Side-chain replacements in a nanobody directed at a Bacillales cupin

This site on a cupin type-2 domain-containing protein from Bacillales poses a mixed chemical problem. Its strands and loops place nonpolar side chains beside lysines, histidines and backbone polar groups, so a binder has to cover greasy surface without leaving charges or hydrogen-bonding groups buried and unpaired. All structures here are modeled, and every effect on binding is a prediction drawn from them.

Target sequence: MKKQKLTDFVEYNKERFTKHVIFNEGDSTVFVLNFEPGQSLPAHKHPGANVYLLVLQGQGVFSINQEQIDVVKDDVVFCPGDEEMAFTNNGKTNASLYVMLAKDGKNA

Starting nanobody sequence: QVQLQESGGGLVQAGGSLRLSCAVSGIDVDFNDMYWYRQAPGKQRELVAIIDFGDLTFYADSAKGRFTISRDNTKNTVYLQMDNLKPEDTAVYYCNAYFGGVHYWGQGTQVTVSS

In silico complex, binder last:
């Protein structure tokens, strides 16, 4: 059993968003992404893995396969790894995402 | 400019170990998927390992259990630790990134495993 404190992984940087890995357990990884207002995660895919995420605080917009989805704190999102995903903190406060990538059993 | 430079290759006896390094400039290894490929004489280039944005790792069947991909974000460097090397691992090993619609390759580093 491993325990971590989420607040140790919430850190904001004025130059770009931050990423902090909490757990890396072979078939899954868990990390936090932290965004000041206006910062973005560029569009990308996660081949061979599924994406599960929770909005820990703040707000933003996901772009998933040409669809835009507004999110706020406590929203949960699932994205298959073969779908392209982007995120922007389009609000006035800091945003943090709790993310798990889990291998889906398909070839990467 | 994005540049990748491999090092750490050489001649090693079967059963031995090598650690390959890929020094990267122009992009951040922590925020991109990074790849190792290899090409043996007379064969097509084949994928060996991936480390993704979230540090999830993928390996070709030939590498599983023997090779480990990792990165050091403070040095902007990607590694391939190769253990229990076999003669069939003999190849030129390449580091790769896909950024801005373009594949970036290093020059490669030769690994030769003698029986």
């Amino acid at each position: 059993m491993k325990k971590q404190k989420l607040t140790d992984f919430v850190e904001y940087n004025k130059e770009r968003f931050t990423k902090h890995v909490i757990f890396n357990e072979g078939d899954s990884t868990v990390f936090v992404l932290n965004f000041e207002p206006g910062q973005s995660l560029p569009a990308h895919k996660h081949p061979g893995a599924n994406v599960y995420l929770l909005v820990l605080q703040g707000q933003g917009v996901f772009s998933i396969n040409q669809e835009q989805i507004d999110v706020v704190k406590d929203d949960v999102v699932f994205c298959p790894g073969d779908e392209e995903m982007a995120f922007t903190n389009n609000g006035k406060t800091n945003a943090s995402l709790y993310v798990m990538l889990a291998k889906d059993g398909k070839n990467a | 400019q994005v540049q990748l430079q491999e090092s750490g290759g050489g001649l090693v006896q079967a059963g031995g170990s090598l650690r390959l390094s890929c020094a990267v400039s122009g992009i951040d290894v922590d925020f991109n998927d990074m790849y190792w490929y290899r090409q043996a004489p007379g064969k097509q280039r084949e994928l060996v390992a991936i480390i993704d944005f979230g540090d999830l790792t993928f390996y070709a069947d030939s590498a599983k259990g023997r090779f480990t991909i990792s990165r050091d974000n403070t040095k902007n460097t990607v590694y391939l630790q190769m253990d229990n090397l076999k003669p069939e691992d003999t190849a030129v090993y390449y580091c790769n990134a896909y950024f801005g619609g373009v594949h970036y390759w290093g020059q490669g580093t030769q690994v030769t495993v003698s029986s």

Numbering is sequential along each chain and follows no antibody scheme. Each trial is compared with the working design, initially the starting nanobody, and replacements carry forward only where stated.

Trial 1, p.Phe58Asp in CDR2, is predicted to weaken binding greatly. The original ring rests against target Gly48 and Lys103, and the variant has no reliable bound model. Loss of nonpolar contact may be responsible in this background.

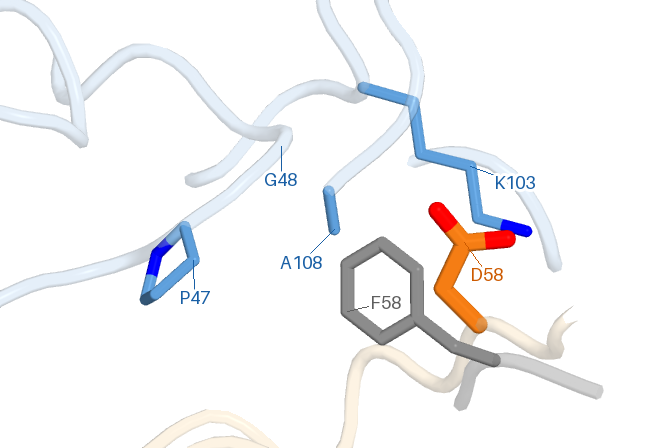
Close-up of p.Phe58Asp, with the old side chain gray, the new one orange, and target residues including Gly48 and Lys103 blue. Each close-up shows one of several predicted models, with close polar atoms joined by dashes; the description keeps to bonds found in a majority of the models.

Trial 2 combines p.Phe31Tyr, p.Leu56Ser and p.Phe58Leu, and predicted binding falls sharply. Binder Phe31 originally covers target Arg16 and Phe17, while Leu56 and Phe58 both meet target Lys103. The variant cannot be placed with confidence, and no single replacement can be blamed.

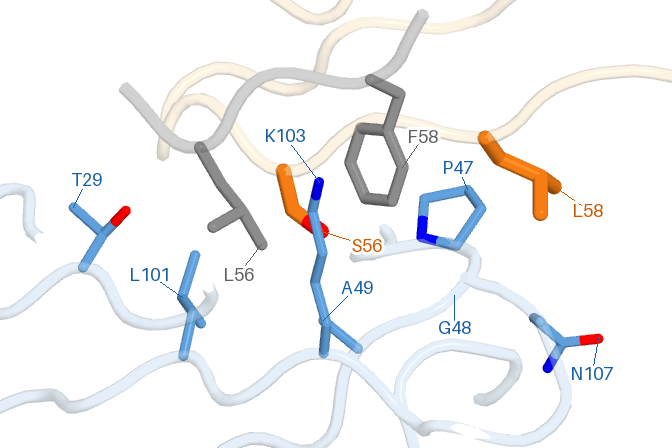
Replacements p.Leu56Ser and p.Phe58Leu near target Gly48, Leu101 and Lys103.

In trial 3, p.Asp55Thr is predicted to weaken binding severely. The aspartate has a backbone hydrogen bond to target Asn24, and threonine yields no dependable complex. The loop may need the negative charge or tolerate branching poorly.

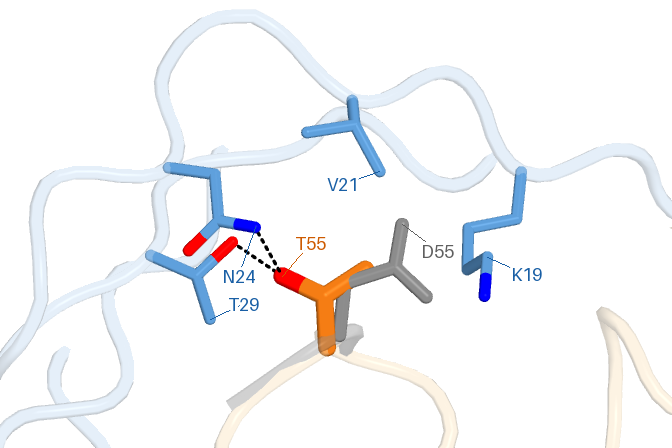
Replacement p.Asp55Thr beside target Lys19, Val21 and Asn24.

Trial 4, p.Asp52His, leaves predicted binding about the same and is not retained. Aspartate only grazes target His46 and Leu101, whereas histidine lies against His46 and Pro47 and hydrogen-bonds to the Pro47 backbone. Binder Phe53 loses its backbone bond to target Lys19, possibly canceling the gain.

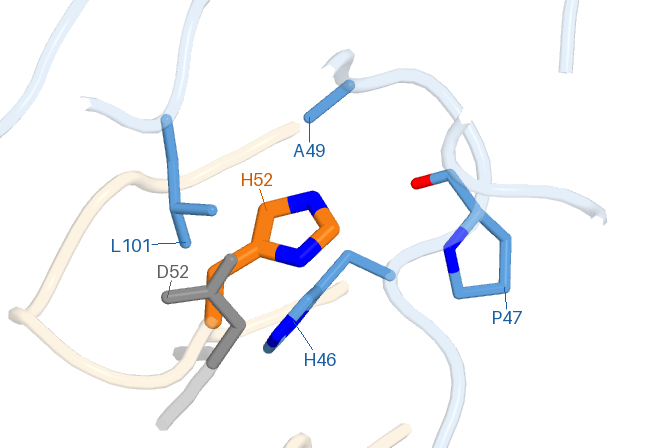
Replacement p.Asp52His with target His46, Pro47 and Leu101.

Trial 5 joins p.Phe31Trp, p.Asp55Tyr and p.Leu56Ile, which together are predicted to weaken binding greatly. The original residues contact target Arg16, Asn24 and Lys103, respectively, among others. No trustworthy model emerges, so the effects of bulk, branching and lost charge remain unresolved.

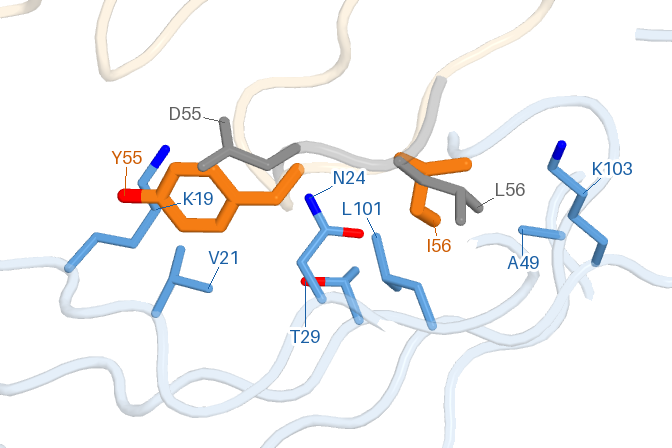
Replacements p.Leu56Ile and p.Asp55Tyr, overlaid on the earlier pose, near target Lys19, Asn24 and Lys103.

Trial 6, p.Asn32Tyr in CDR1, is predicted to strengthen binding and enters the working design. Neither residue touches the target steadily. Elsewhere, binder Phe99 gains contact with target Leu41, Pro42 and His44, while binder Phe53 leaves target His46. The benefit therefore seems indirect, perhaps arising from a repositioned CDR3.

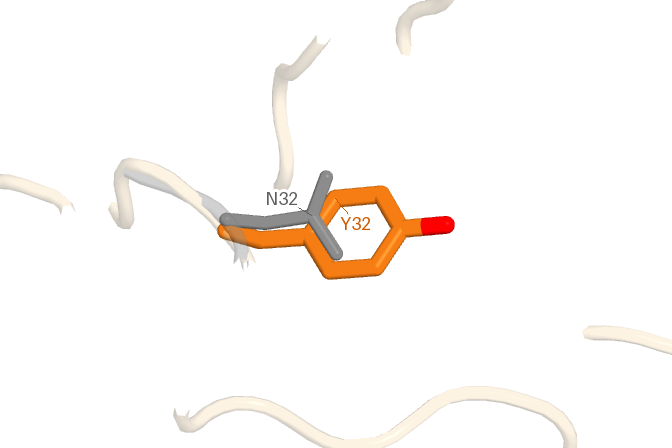
Replacement p.Asn32Tyr, with no target residue close enough to draw.

With p.Asp52Asn, p.Phe53Tyr and p.Phe58Thr, trial 7 gives much weaker predicted binding. Tyr53 hydrogen-bonds to target His44 and His46 but gives up packing against Phe17 and Lys19. Thr58 only brushes target Pro47 and Lys103, and Asn52 remains marginal. The new polar bonds apparently do not repay the lost packing.

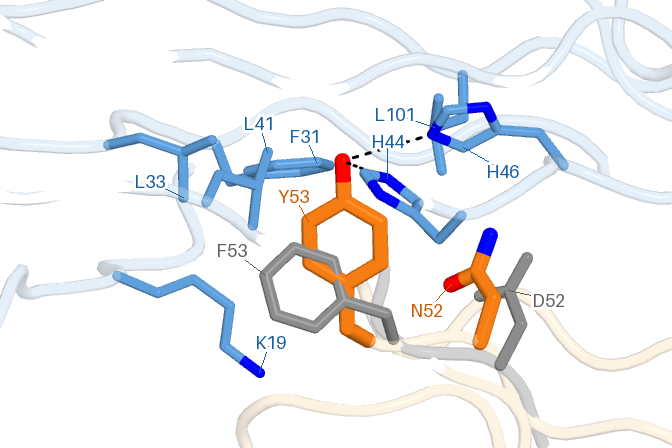
Replacements p.Phe53Tyr and p.Asp52Asn among target Lys19, His44, His46 and Leu101.

Trial 8 introduces p.Asp33Phe, p.Phe53Met and p.Phe99Tyr and is predicted to weaken binding substantially. Although Phe33 reaches target His44 and His46, Met53 abandons the hydrophobic patch of target Phe17, Phe31, Leu33 and Leu41. Tyr99 keeps only target Pro42. These losses plausibly outweigh the added contacts.

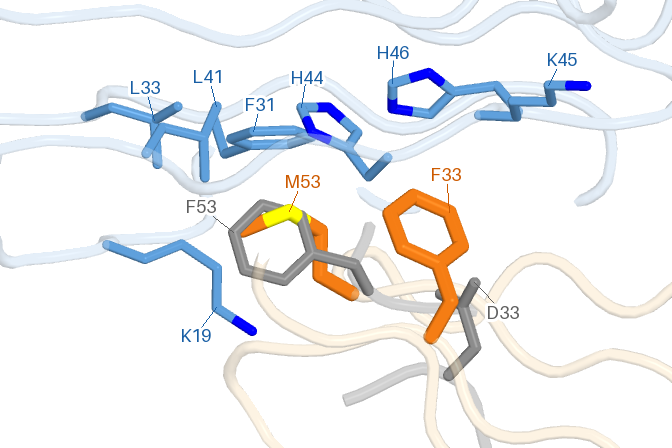
Replacements p.Phe53Met and p.Asp33Phe near target Phe31, Leu41, His44 and His46.

Trial 9 introduces p.Asp33Asn, p.Phe53Leu and p.Gly100Asp and is predicted to strengthen binding, so all three carry forward. Asn33 and Asp100 turn glancing contacts into hydrogen bonds with the backbone of target Lys45 and Ala43, respectively. Leu53 covers less surface than phenylalanine but retains target Lys19 and Leu41. Binder Phe31 gains target Thr18 and Lys19, while Phe99 loses target Leu41 and His44. The new backbone bonds may contribute, though this trial isolates no replacement.

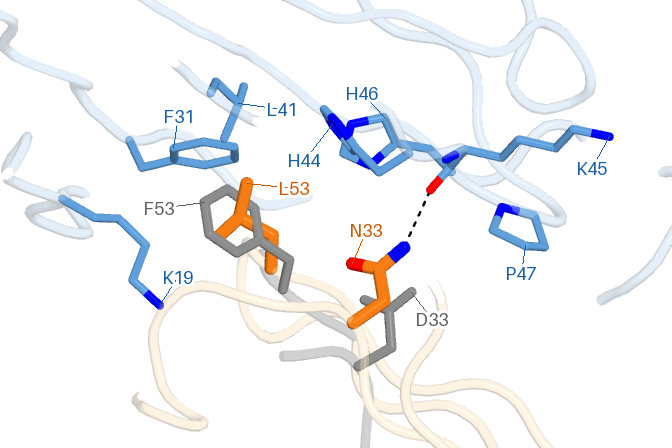
Replacements p.Phe53Leu and p.Asp33Asn with target Lys19, Leu41 and Lys45.

In trial 10, p.Leu53Gln, p.Gly54Phe and p.Phe99Ile bring a large predicted loss of binding. Phe54 makes broad contact, including target Phe31, Leu33 and Leu101, but Gln53 keeps only its backbone bond and Ile99 disengages. The salt bridge from binder Asp55 to target Lys19 also disappears, suggesting that the new packing comes at its neighbors' expense.

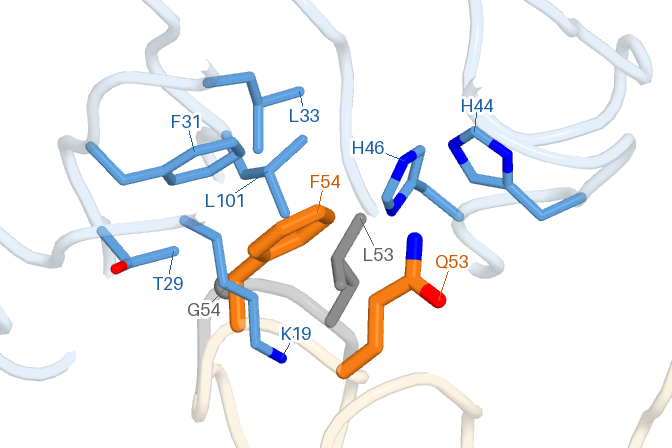
Replacements p.Gly54Phe and p.Leu53Gln among target Lys19, Phe31, Leu33 and Leu101.

Trial 11, p.Leu53Gly, is predicted to weaken binding. The backbone bond to target Lys19 survives, but packing against Lys19 and Leu41 goes, and other CDR2 residues lose contacts with target Asn24 and Pro47. Leucine probably both covers nonpolar surface and steadies the loop.

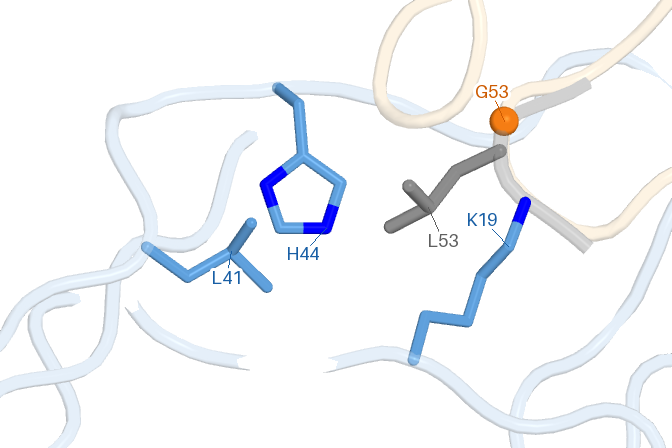
Replacement p.Leu53Gly beside target Lys19, Leu41 and His44.

Trial 12 combines p.Asp52His, p.Phe58Asp and p.Tyr98Glu; predicted binding strengthens, and the set joins the working design. His52 trades a hydrogen bond to target His46 for packing against His46, Pro47 and Leu101 and a bond to the Pro47 backbone. Asp58 forms a salt bridge with target Lys103. Glu98 replaces a bond to target Glu84 with His44 contact and a bond to the Lys45 backbone. Tried singly on the starting nanobody, His52 is neutral and Asp58 strongly unfavorable, so their value appears to depend on the surrounding residues. Binder His52 and Tyr35 now cover target Pro47, perhaps making the Phe58 ring dispensable.

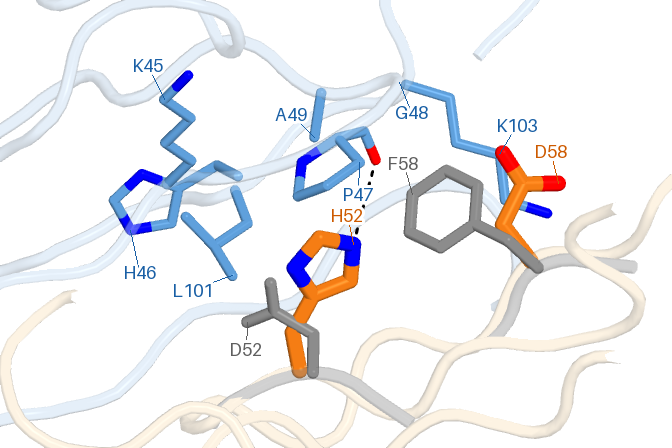
Replacements p.Phe58Asp and p.Asp52His with target His46, Pro47 and Lys103.

Trial 13, p.Leu56Glu, is predicted to weaken binding drastically. Leucine nestles against target Asp27, Ser28, Thr29, Leu101 and Lys103, whereas the variant has no credible bound arrangement. Partly burying a carboxylate near Asp27 is probably costly despite the nearby lysine.

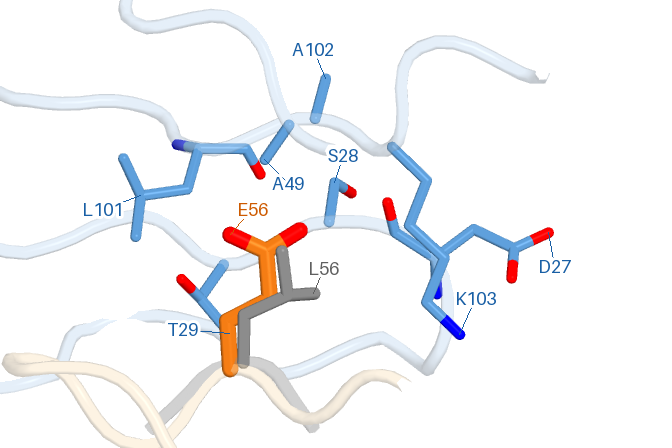
Replacement p.Leu56Glu, overlaid on the earlier pose, near target Asp27, Leu101 and Lys103.

In trial 14, p.Leu53Ile makes little difference to predicted binding, and leucine stays. Isoleucine still lies against target Lys19 and exchanges Leu33 and Leu41 for Phe31, while the backbone bond to Lys19 is lost. The patch seems to accept either aliphatic shape.

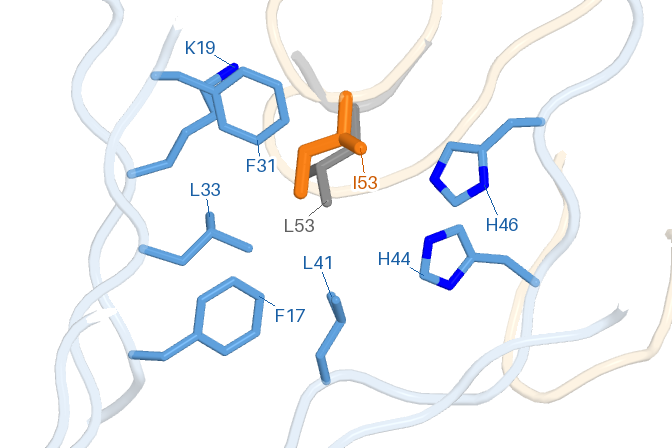
Replacement p.Leu53Ile among target Lys19, Phe31, Leu33 and Leu41.

Trial 15, comprising p.Asp30Trp, p.Asp55His and p.Asp100Ile, is predicted to weaken binding greatly. Binder Asp30 and Asp55 both form salt bridges with target Lys19, and Asp100 bonds to the target Ala43 backbone. The variant's placement is uncertain, but removing both acidic partners of that lysine is a plausible cause.

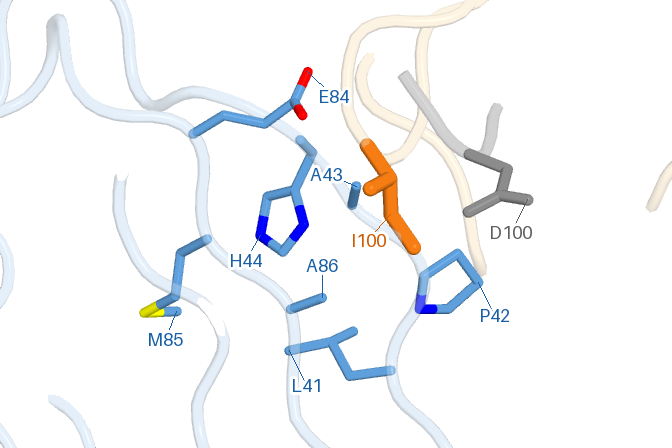
Replacement p.Asp100Ile, overlaid on the earlier pose, near target Pro42, Ala43 and His44.

Trial 16 applies p.Leu53Phe, and predicted binding weakens. The ring adds target Phe17 and Phe31 to leucine's contacts, yet binder Phe31 loses target Thr18, and Asp100 loses its bond to target Ala43. This isolates a preference for leucine in the present background, possibly because the larger ring shifts the other loops.

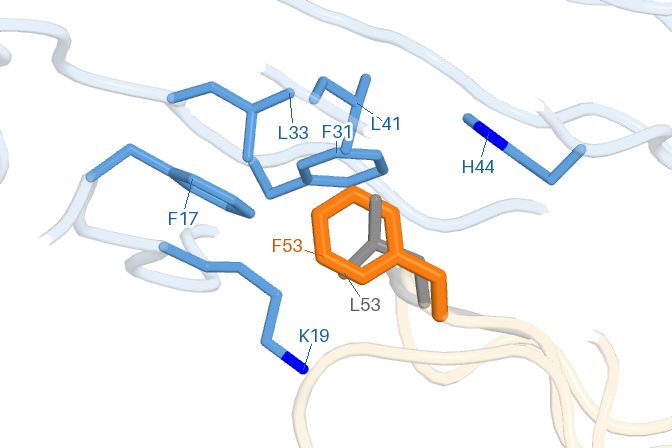
Replacement p.Leu53Phe with target Phe17, Lys19, Phe31 and Leu41.

In trial 17, p.Asp28Asn, p.Phe31Asn and p.Asp58Glu are predicted to weaken binding severely. Beforehand, Asp28 scarcely reaches target Arg16, binder Phe31 spans target Arg16 through Lys19, and Asp58 pairs with target Lys103. Loss of the ring is a reasonable suspect, but no reliable complex is available to check.

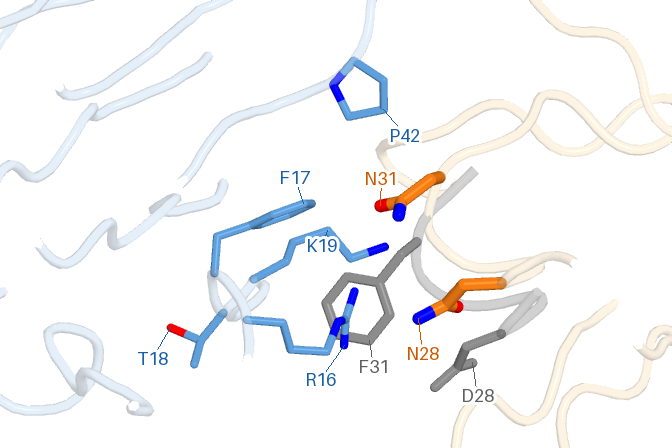
Replacements p.Phe31Asn and p.Asp28Asn beside target Arg16, Phe17, Thr18 and Lys19.

Trial 18, p.Gly54Ile, gives far weaker predicted binding. Glycine makes a backbone hydrogen bond to target Thr29, and the variant finds no convincing fit. A branched side chain may crowd this close approach or distort the turn.

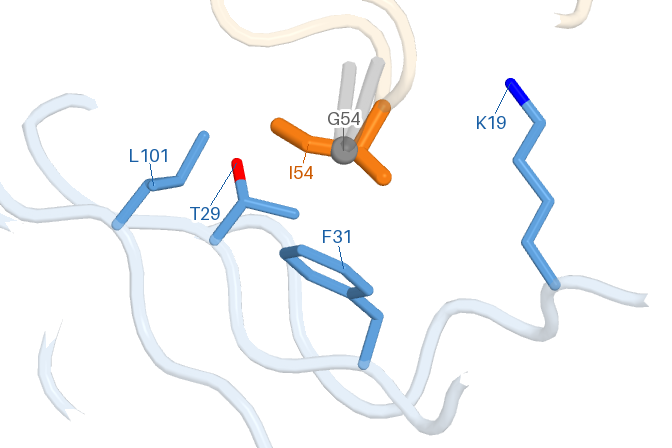
Replacement p.Gly54Ile near target Lys19, Thr29, Phe31 and Leu101.

The best design overall comes from trial 12 and is predicted to bind far more strongly than the start, with a confidently modeled interface. It carries p.Asn32Tyr, p.Asp33Asn, p.Asp52His, p.Phe53Leu, p.Phe58Asp, p.Tyr98Glu and p.Gly100Asp.

Final sequence: QVQLQESGGGLVQAGGSLRLSCAVSGIDVDFYNMYWYRQAPGKQRELVAIIHLGDLTDYADSAKGRFTISRDNTKNTVYLQMDNLKPEDTAVYYCNAEFDGVHYWGQGTQVTVSS

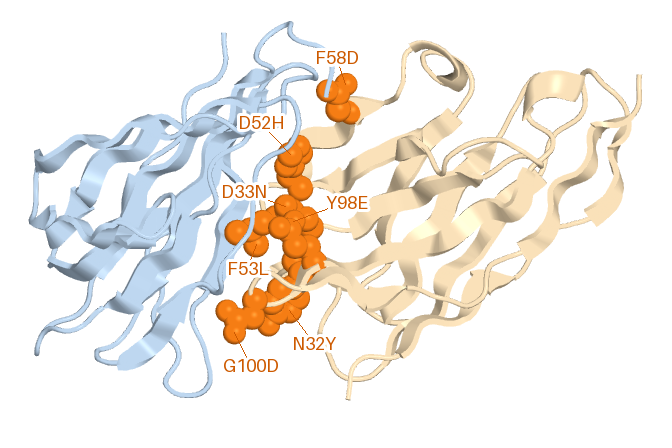
The whole final complex, with the target pale blue, the binder pale orange and side chains that differ from the start as orange spheres.

The predictions favor a binder centered on CDR2, with a medium aliphatic side chain at 53, glycine at 54 and leucine at 56, supported in CDR1 by phenylalanine at 31 and tyrosine at 32. They favor acids at 30 and 55 around target Lys19, and aspartate at 58 facing target Lys103, although that aspartate succeeds only alongside His52 and Glu98 in these trials. Binder Asn33, His52, Glu98 and Asp100, adopted in groups, supply hydrogen bonds to the target loop backbone from Ala43 to Pro47. The models disfavor bulk at 54, a charged or small polar residue at 56, loss of Asp55, and removal of the side chain at 53. They also caution against larger rings that add local packing while contacts elsewhere are lost.